# Side-chain replacements in a nanobody against a nucleotidyltransferase domain

The nanobody (VHH) covered a surface of helices, loops and strands on a polymerase beta nucleotidyltransferase domain-containing protein from Gammaproteobacteria. All structures and binding outcomes below came from computation, and none was measured.

Target sequence: MDCGLNERVIRQIQQVMAENPEIGKAILYGSRAKGNYRNGSDIDLTLIADNEASLILDSIYQLDEQLDALFLPYSFDLSILSEIDNSNLVQHIQRVGVVFYQKISKNSVEIS

Starting binder sequence: EVQLVESGGGLVQAGGSLRLSCVASGIIVGKSFLAWYRQPPGNERDWVATIFKSLIIYADSVKGRFTVSRDNAKNTLYLQMNSLEPEDTATYYCWDLINQIWGQGTLVTVSS

Computed backbone of the complex, before any changes:
Amino acid sequence: MDCGLNERVIRQIQQVMAENPEIGKAILYGSRAKGNYRNGSDIDLTLIADNEASLILDSIYQLDEQLDALFLPYSFDLSILSEIDNSNLVQHIQRVGVVFYQKISKNSVEIS
Amino acid sequence: EVQLVESGGGLVQAGGSLRLSCVASGIIVGKSFLAWYRQPPGNERDWVATIFKSLIIYADSVKGRFTVSRDNAKNTLYLQMNSLEPEDTATYYCWDLINQIWGQGTLVTVSS
């Protein structure tokens, strides 16, 4: 993934997401997913709840505060995928969206 | 585990119709971010249509000829293809954005 972020920054963001057990996945979209970002480009992420969890507006506020505490020189645009109703945004996410974060789960291990 | 299985492909004359099915397991079709793609022989996969919640979005090349629908009771996504042209010849795939899973595809051949 060429999103204009070094691996340390990516791991820092992913670790913050992992501290929030209600987050199952995050999809990167926007210019950083397309590869046409600029230095000041936002980090556009839409969140998917973990299986039996729910995401609410307070979840976004908590995540945003935690990301701000990293003191990174980036602005985040955060949303909940299930709450998106804009068809242009849906089409954009379909075309360019890539998985940025995936929660590790016991069920992802295949055991016979 | 998530599986998508397409069926309904075959040989059809230009101007004809086919209905493709994508049977899903491990996800709920009505709550998923699903798409149809197609891969013409010797070419890359092209986006055909997306369904997410109440939004259904089509590529310009298929608007007015193709219709996406779903049957939640059968956990199945459909692609109704009308007024088929030889340029519609391709392997058609069902795609789940959230889980990043492709189906195995179903071949549609449109003869002149």

Residues were numbered sequentially along each chain, without an antibody numbering scheme. On the target, helical Leu81 and Ser82 led through a loop to a helix bearing Ser87, Val90, Gln91, Ile93 and Gln94, while strands contributed Lys25, Ile48 and Val99. Each round introduced replacements into the best binder so far, called the template, and was judged against it.

## The CDR loops across the helix and strands

Round 1 tested F33S in CDR1, where Phe33 lay against target Leu81, Val90, Ile93 and Gln94. Incorporating it was predicted to reduce affinity. Ser33 formed a hydrogen bond to Gln94 but lost the packing, probably being too small and polar to cover this largely hydrophobic patch.

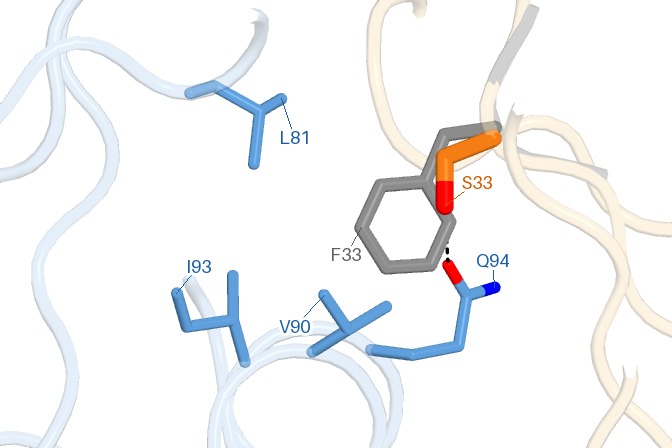
F33S beside target Leu81, Val90, Ile93 and Gln94, with the old side chain gray, the new one orange and target residues blue. Each close-up shows one of several predicted models, with close polar atoms joined by dashes; the text goes by what most predictions agree on, which may be fewer bonds.

Round 2 combined F33I+L55S+I57L+L97Y. Besides Phe33, this replaced CDR2 Leu55 and Ile57, which both met target Ser87 and Val90 (Ile57 also reached Gln91), and CDR3 Leu97, which grazed Ile93 and Gly97. The computed effect was strongly unfavorable for binding. No reliable pose emerged, and no single replacement could be blamed.

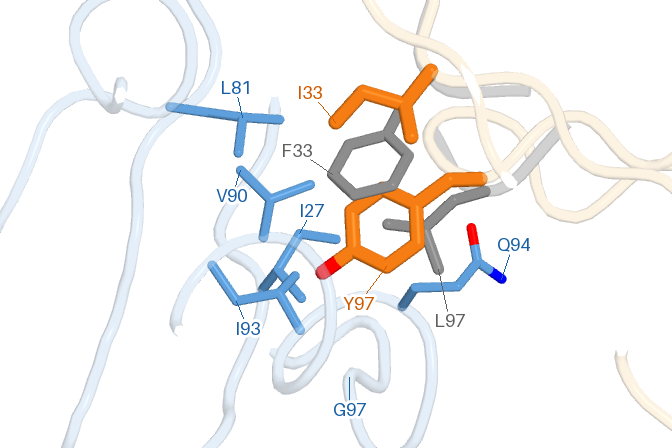
F33I and L97Y near target Leu81, Val90, Ile93, Gln94 and Gly97, with the designs superimposed.

Round 3 made N99R in CDR3, where Asn99 was hydrogen-bonded to target Lys25. The modelled consequence for complex formation was a loss. Arg99 only brushed the lysine, plausibly because it exchanged a hydrogen-bond acceptor for a like charge.

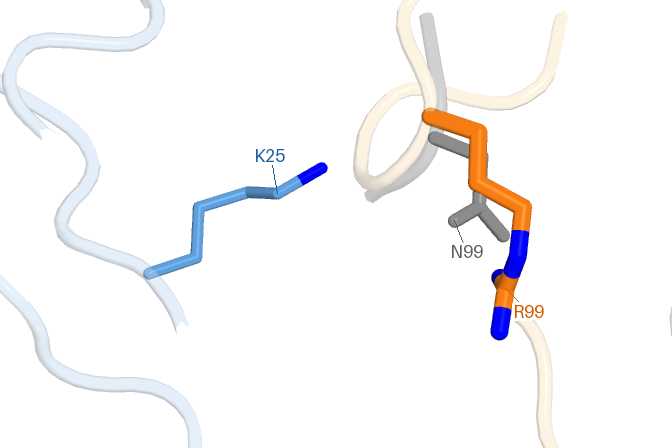
N99R beside target Lys25.

## CDR2 and the surface around target Leu81

Round 4 introduced K53E. Binder Lys53 had formed a salt bridge with target Asp85 and hydrogen bonds to the backbone of Ser82 and Ile84. For this variant, predicted binding improved, and it became the template.

Glu53 made only marginal contact with Ser82, so its own interactions did not explain the gain. Elsewhere, binder Phe33 reached target Ile27, and Phe52 gained Ile48 and Ser82 while leaving Val90. Binder Leu55 lost Ser87, and Ile98 lost its backbone hydrogen bond to Lys25. The benefit may have come from this resettling of the interface.

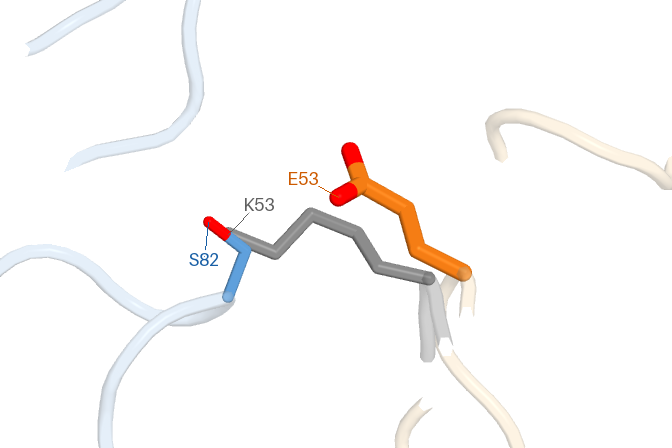
K53E beside target Ser82, with the designs superimposed.

Round 5 tested F33V+L34A+F52L+E53V. Binder Phe33 had contacted target Ile27, Leu81, Ile93 and Gln94, and Phe52 had contacted Ile48, Leu81 and Ser82. Leu34 and Glu53 skimmed Gln94 and Ser82, respectively. Incorporating the set was predicted to reduce affinity sharply, and the complex could not be modelled with confidence. Shrinking both aromatics may have left Leu81 poorly covered, although neither change was isolated.

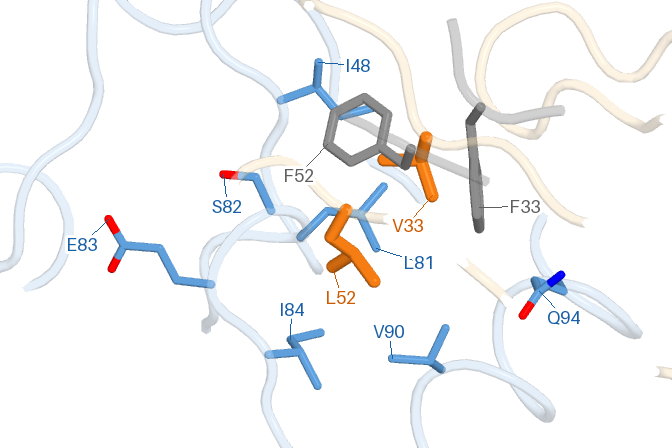
F33V and F52L near target Ile48, Leu81, Ser82, Val90 and Gln94.

Round 6 made F52Y alone, adding a hydroxyl to the ring that rested on target Ile48, Leu81 and Ser82. The computed effect was highly unfavorable for binding. Tyr52 kept Leu81 and Ser82 but lost Ile48, and binder Ile98 lost Val99. In this template, the hydroxyl may have been hard to accommodate beside the apolar Ile48.

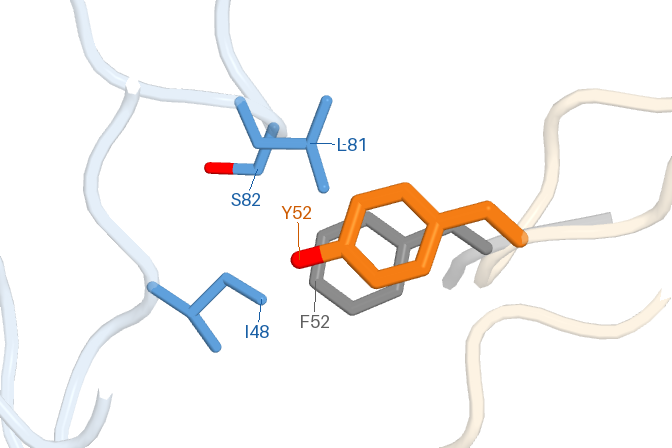
F52Y beside target Ile48, Leu81 and Ser82.

Round 7 combined A35T+F52P+I57L+I98Y. Along with Phe52, it replaced binder Ala35 (against target Gln94), Ile57 (against Ser87, Val90 and Gln91) and Ile98 (against Lys25, Ile27 and Val99). The modelled consequence for complex formation was a large loss, with no dependable pose. Proline could have distorted CDR2, or tyrosine crowded the strands, but these possibilities were not separated.

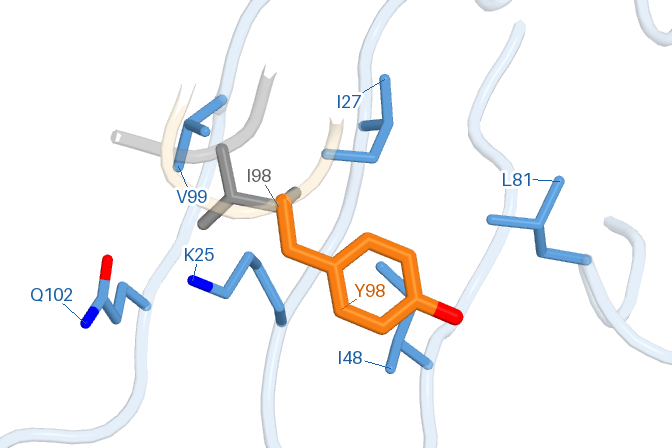
I98Y near target Lys25, Ile27, Ile48, Leu81 and Val99.

Round 8 introduced F33L+F52Y+E53R+I57E. It replaced both phenylalanines around target Leu81, the Glu53 that skimmed Ser82, and the Ile57 that lay along Ser87, Val90 and Gln91. Predicted binding to the target improved, and all four replacements entered the template.

Leu33 contacted only Gln94, Tyr52 met Leu81, Ser82 and Val90, and Arg53 stayed marginal. Glu57 hydrogen-bonded to Ser87 and lay against Asn88 and Gln91. In the binder framework, Tyr37 and Trp47 gained hydrogen bonds to Gln94, and Trp47 reached Arg95. Meanwhile, CDR3 lost its contacts with Ile27 and that of Ile98 with Val99. The binder seemed to lean more on the polar face of the helix. No replacement could take sole credit, but the cost of F52Y alone suggested that its effect depended on its neighbors.

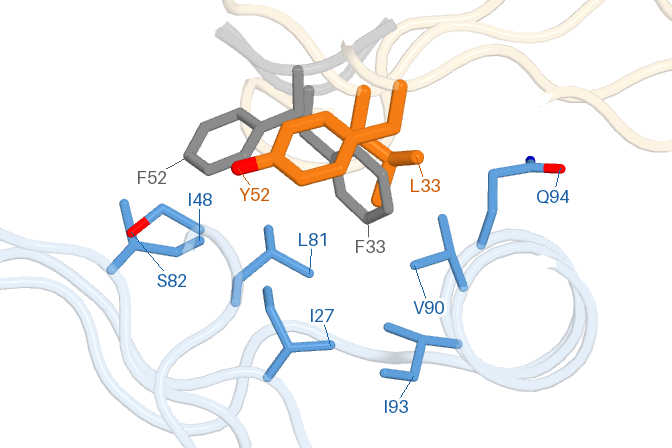
F33L and F52Y among target Ile27, Ile48, Leu81, Ser82, Val90, Ile93 and Gln94.

## The loop, the strands and the interface rim

Round 9 tested L55Y, where binder Leu55 sat against target Asp85, Ser87 and Val90. Incorporating it was predicted to reduce affinity greatly. No trustworthy pose was obtained, perhaps because a rigid ring fitted the junction of loop and helix less well than leucine.

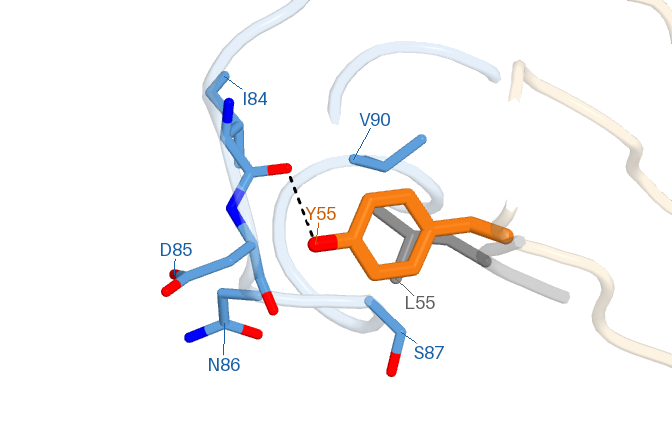
L55Y near target Ile84, Asp85, Asn86, Ser87 and Val90.

Round 10 made K31N in CDR1, where Lys31 had no persistent target contact. The computed effect was essentially neutral for binding, and the template was kept. Asn31 also stayed clear of the target, consistent with a position outside the interface.

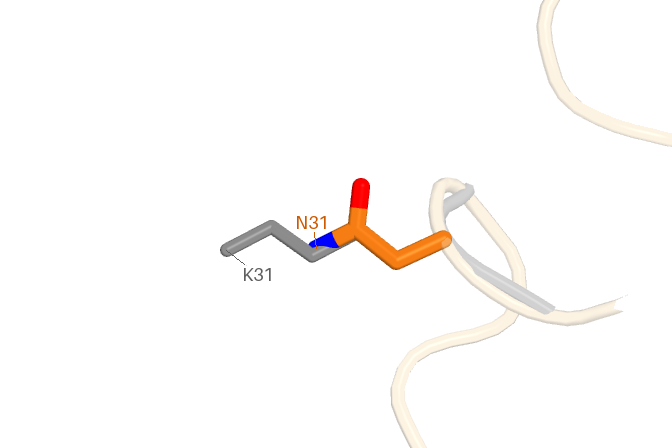
K31N, with no target residue near enough to be drawn.

Round 11 introduced I98N. Binder Ile98 rested against target Lys25 and Ile48, and its backbone hydrogen-bonded to Lys25. The modelled consequence for complex formation was a large loss, leaving the pose uncertain. Asparagine retained the backbone groups, so the missing hydrophobic side chain was the likelier cause.

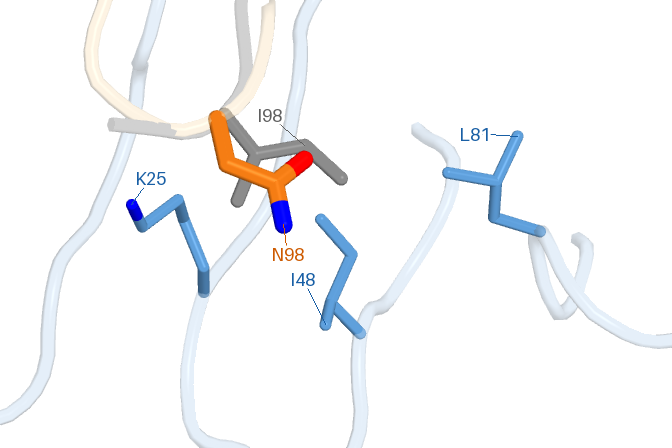
I98N near target Lys25, Ile48 and Leu81.

Round 12 tested I98R at the same site against target Lys25 and Ile48. Predicted binding deteriorated severely, again without a reliable pose. Like asparagine, arginine probably suited the apolar contact poorly, and it may also have been repelled by Lys25.

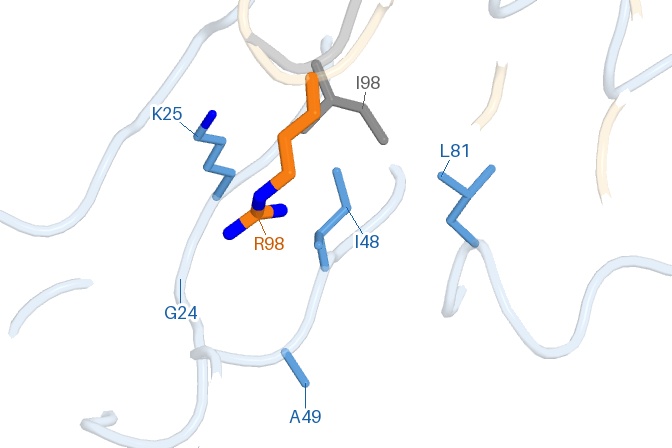
I98R near target Lys25, Ile48 and Leu81, with the designs superimposed.

Round 13 combined Y52S+L55E+I56M+L97M. Binder Tyr52 had covered target Leu81, Ser82 and Val90, and Leu55 had covered Asp85, Ser87 and Val90. Ile56 grazed Ser87, while Leu97 met Gln94 and Gly97. Incorporating the set was predicted to reduce affinity sharply, and no credible pose resulted. Uncovering Val90 and placing an acid near Asp85 were plausible but unseparated causes.

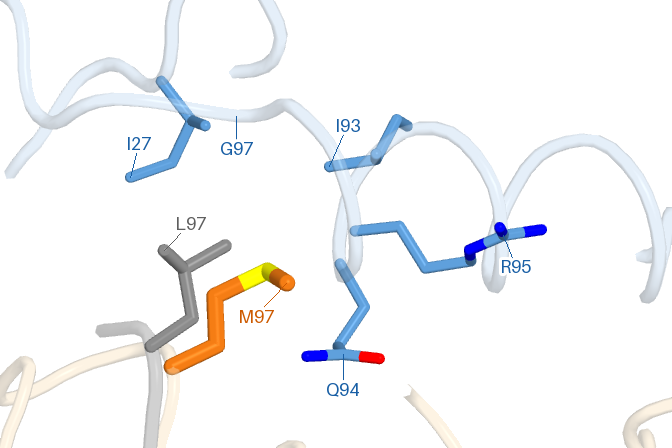
L97M near target Ile93, Gln94, Arg95 and Gly97, with the designs superimposed.

Round 14 made L55W, replacing the leucine against target Asp85, Ser87 and Val90. The computed effect was strongly unfavorable for binding.

Trp55 kept those partners and added Asn86. Binder Leu33 reached Val90, while Thr50 and Arg53 gained hydrogen bonds to Gln91 and the Ile84 backbone, respectively. However, packing was lost between binder Trp47 and Gln91, Tyr52 and Ser82, and Glu57 and Ser87. As with tyrosine, bulk seemed the problem, with the ring perhaps displacing its neighbors despite the added contacts.

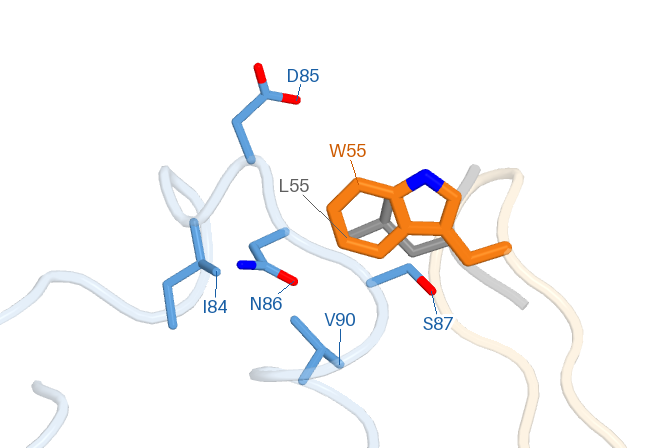
L55W beside target Ile84, Asp85, Asn86, Ser87 and Val90.

## The helix face and the CDR3 edge

Round 15 tested T50L+L55K+I98L+Q100P. Binder Thr50 had contacted target Gln91 and hydrogen-bonded to Gln94, and Gln100 had rested on Val99. Leu55 and Ile98 held the loop and strand contacts described above. The modelled consequence for complex formation was a large loss, with no secure pose. Several contact sites changed together, so even the conservative I98L could not be judged alone.

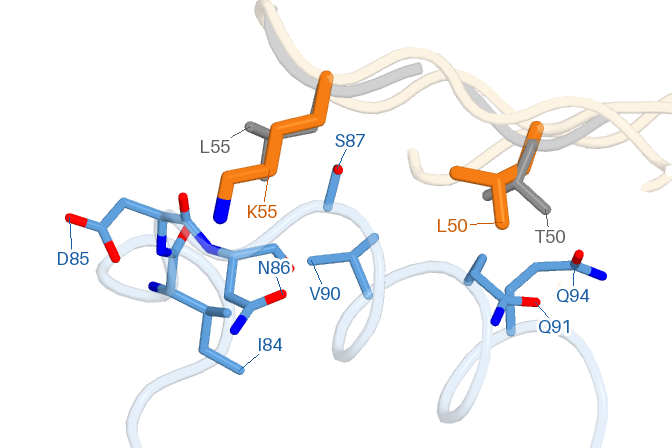
L55K and T50L near target Asp85, Ser87, Val90, Gln91 and Gln94, with the designs superimposed.

Round 16 introduced A35L+R53G+N99A+Q100H. Binder Ala35 had touched target Gln94, Arg53 had skimmed Ser82, Asn99 had hydrogen-bonded to Lys25, and Gln100 had met Val99. Predicted binding deteriorated greatly, and the binder could not be placed reliably. Crowding at Gln94 and removal of the asparagine amide may both have contributed.

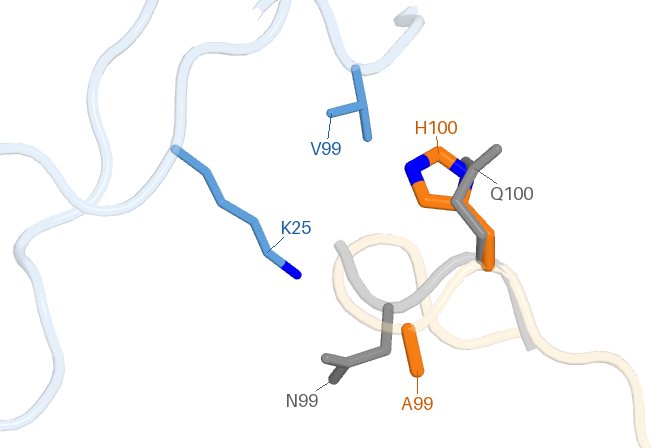
Q100H and N99A near target Lys25 and Val99, with the designs superimposed.

Round 17 combined S32A+Y52F+E57V+Q100R. Binder Ser32 had no lasting contact, Tyr52 met target Leu81, Ser82 and Val90, and Gln100 met Val99. Glu57 hydrogen-bonded to Ser87 and contacted Asn88 and Gln91. Incorporating the set was predicted to reduce affinity. Ala32 remained out of contact, and Phe52 and Arg100 kept the same partners, but Val57 lost the hydrogen bond and Asn88. This pointed to position 57 without proving it responsible.

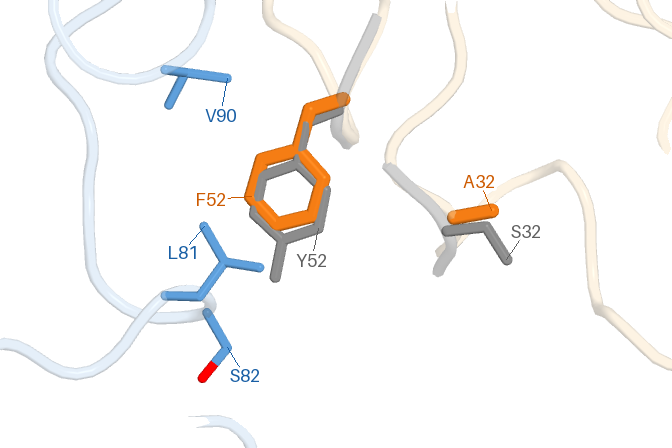
Y52F and S32A, with target Leu81, Ser82 and Val90.

## The complex and the target's preferences

The best design was the template from round 8, which differed from the start by F33L+F52Y+K53R+I57E. It was predicted to bind far better than the starting binder, and its interface was modelled with confidence.

Final binder sequence: EVQLVESGGGLVQAGGSLRLSCVASGIIVGKSLLAWYRQPPGNERDWVATIYRSLIEYADSVKGRFTVSRDNAKNTLYLQMNSLEPEDTATYYCWDLINQIWGQGTLVTVSS

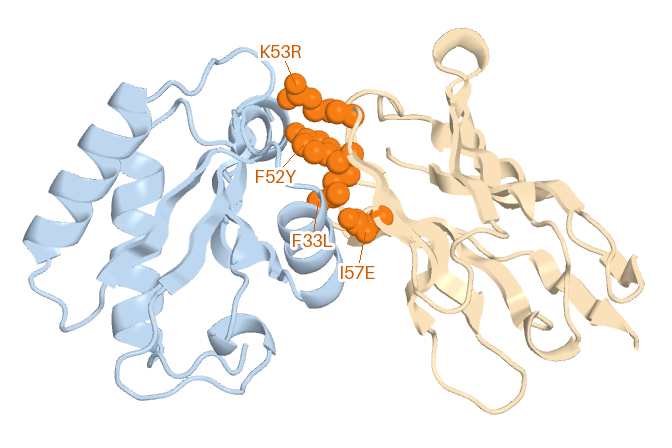
The whole final complex, with the target pale blue, the binder pale orange and side chains that differ from the start as orange spheres.

The predictions favored a binder that surrounded target Gln94, with hydrogen bonds from Tyr37, Trp47 and Thr50 and packing from Leu33, Ala35 and Leu97. Binder position 52 was aromatic in every template and covered Leu81, although the choice between phenylalanine and tyrosine appeared to depend on context. Glutamate at binder position 57 seemed suited to the polar Ser87, Asn88 and Gln91, but was never tested alone.

The clearest predicted preferences were for aliphatic side chains: binder Leu55 against target Asp85, Ser87 and Val90, and Ile98 against Lys25 and Ile48. Beside the latter, Asn99 offered Lys25 a neutral hydrogen-bond acceptor. Binder position 31 tolerated asparagine, and position 53 needed no salt bridge to Asp85.

The predictions argued against large aromatics at binder position 55, polar or charged residues at 98, arginine at 99 and serine at 33. Additional contacts were no guarantee of better computed binding when existing ones were disturbed.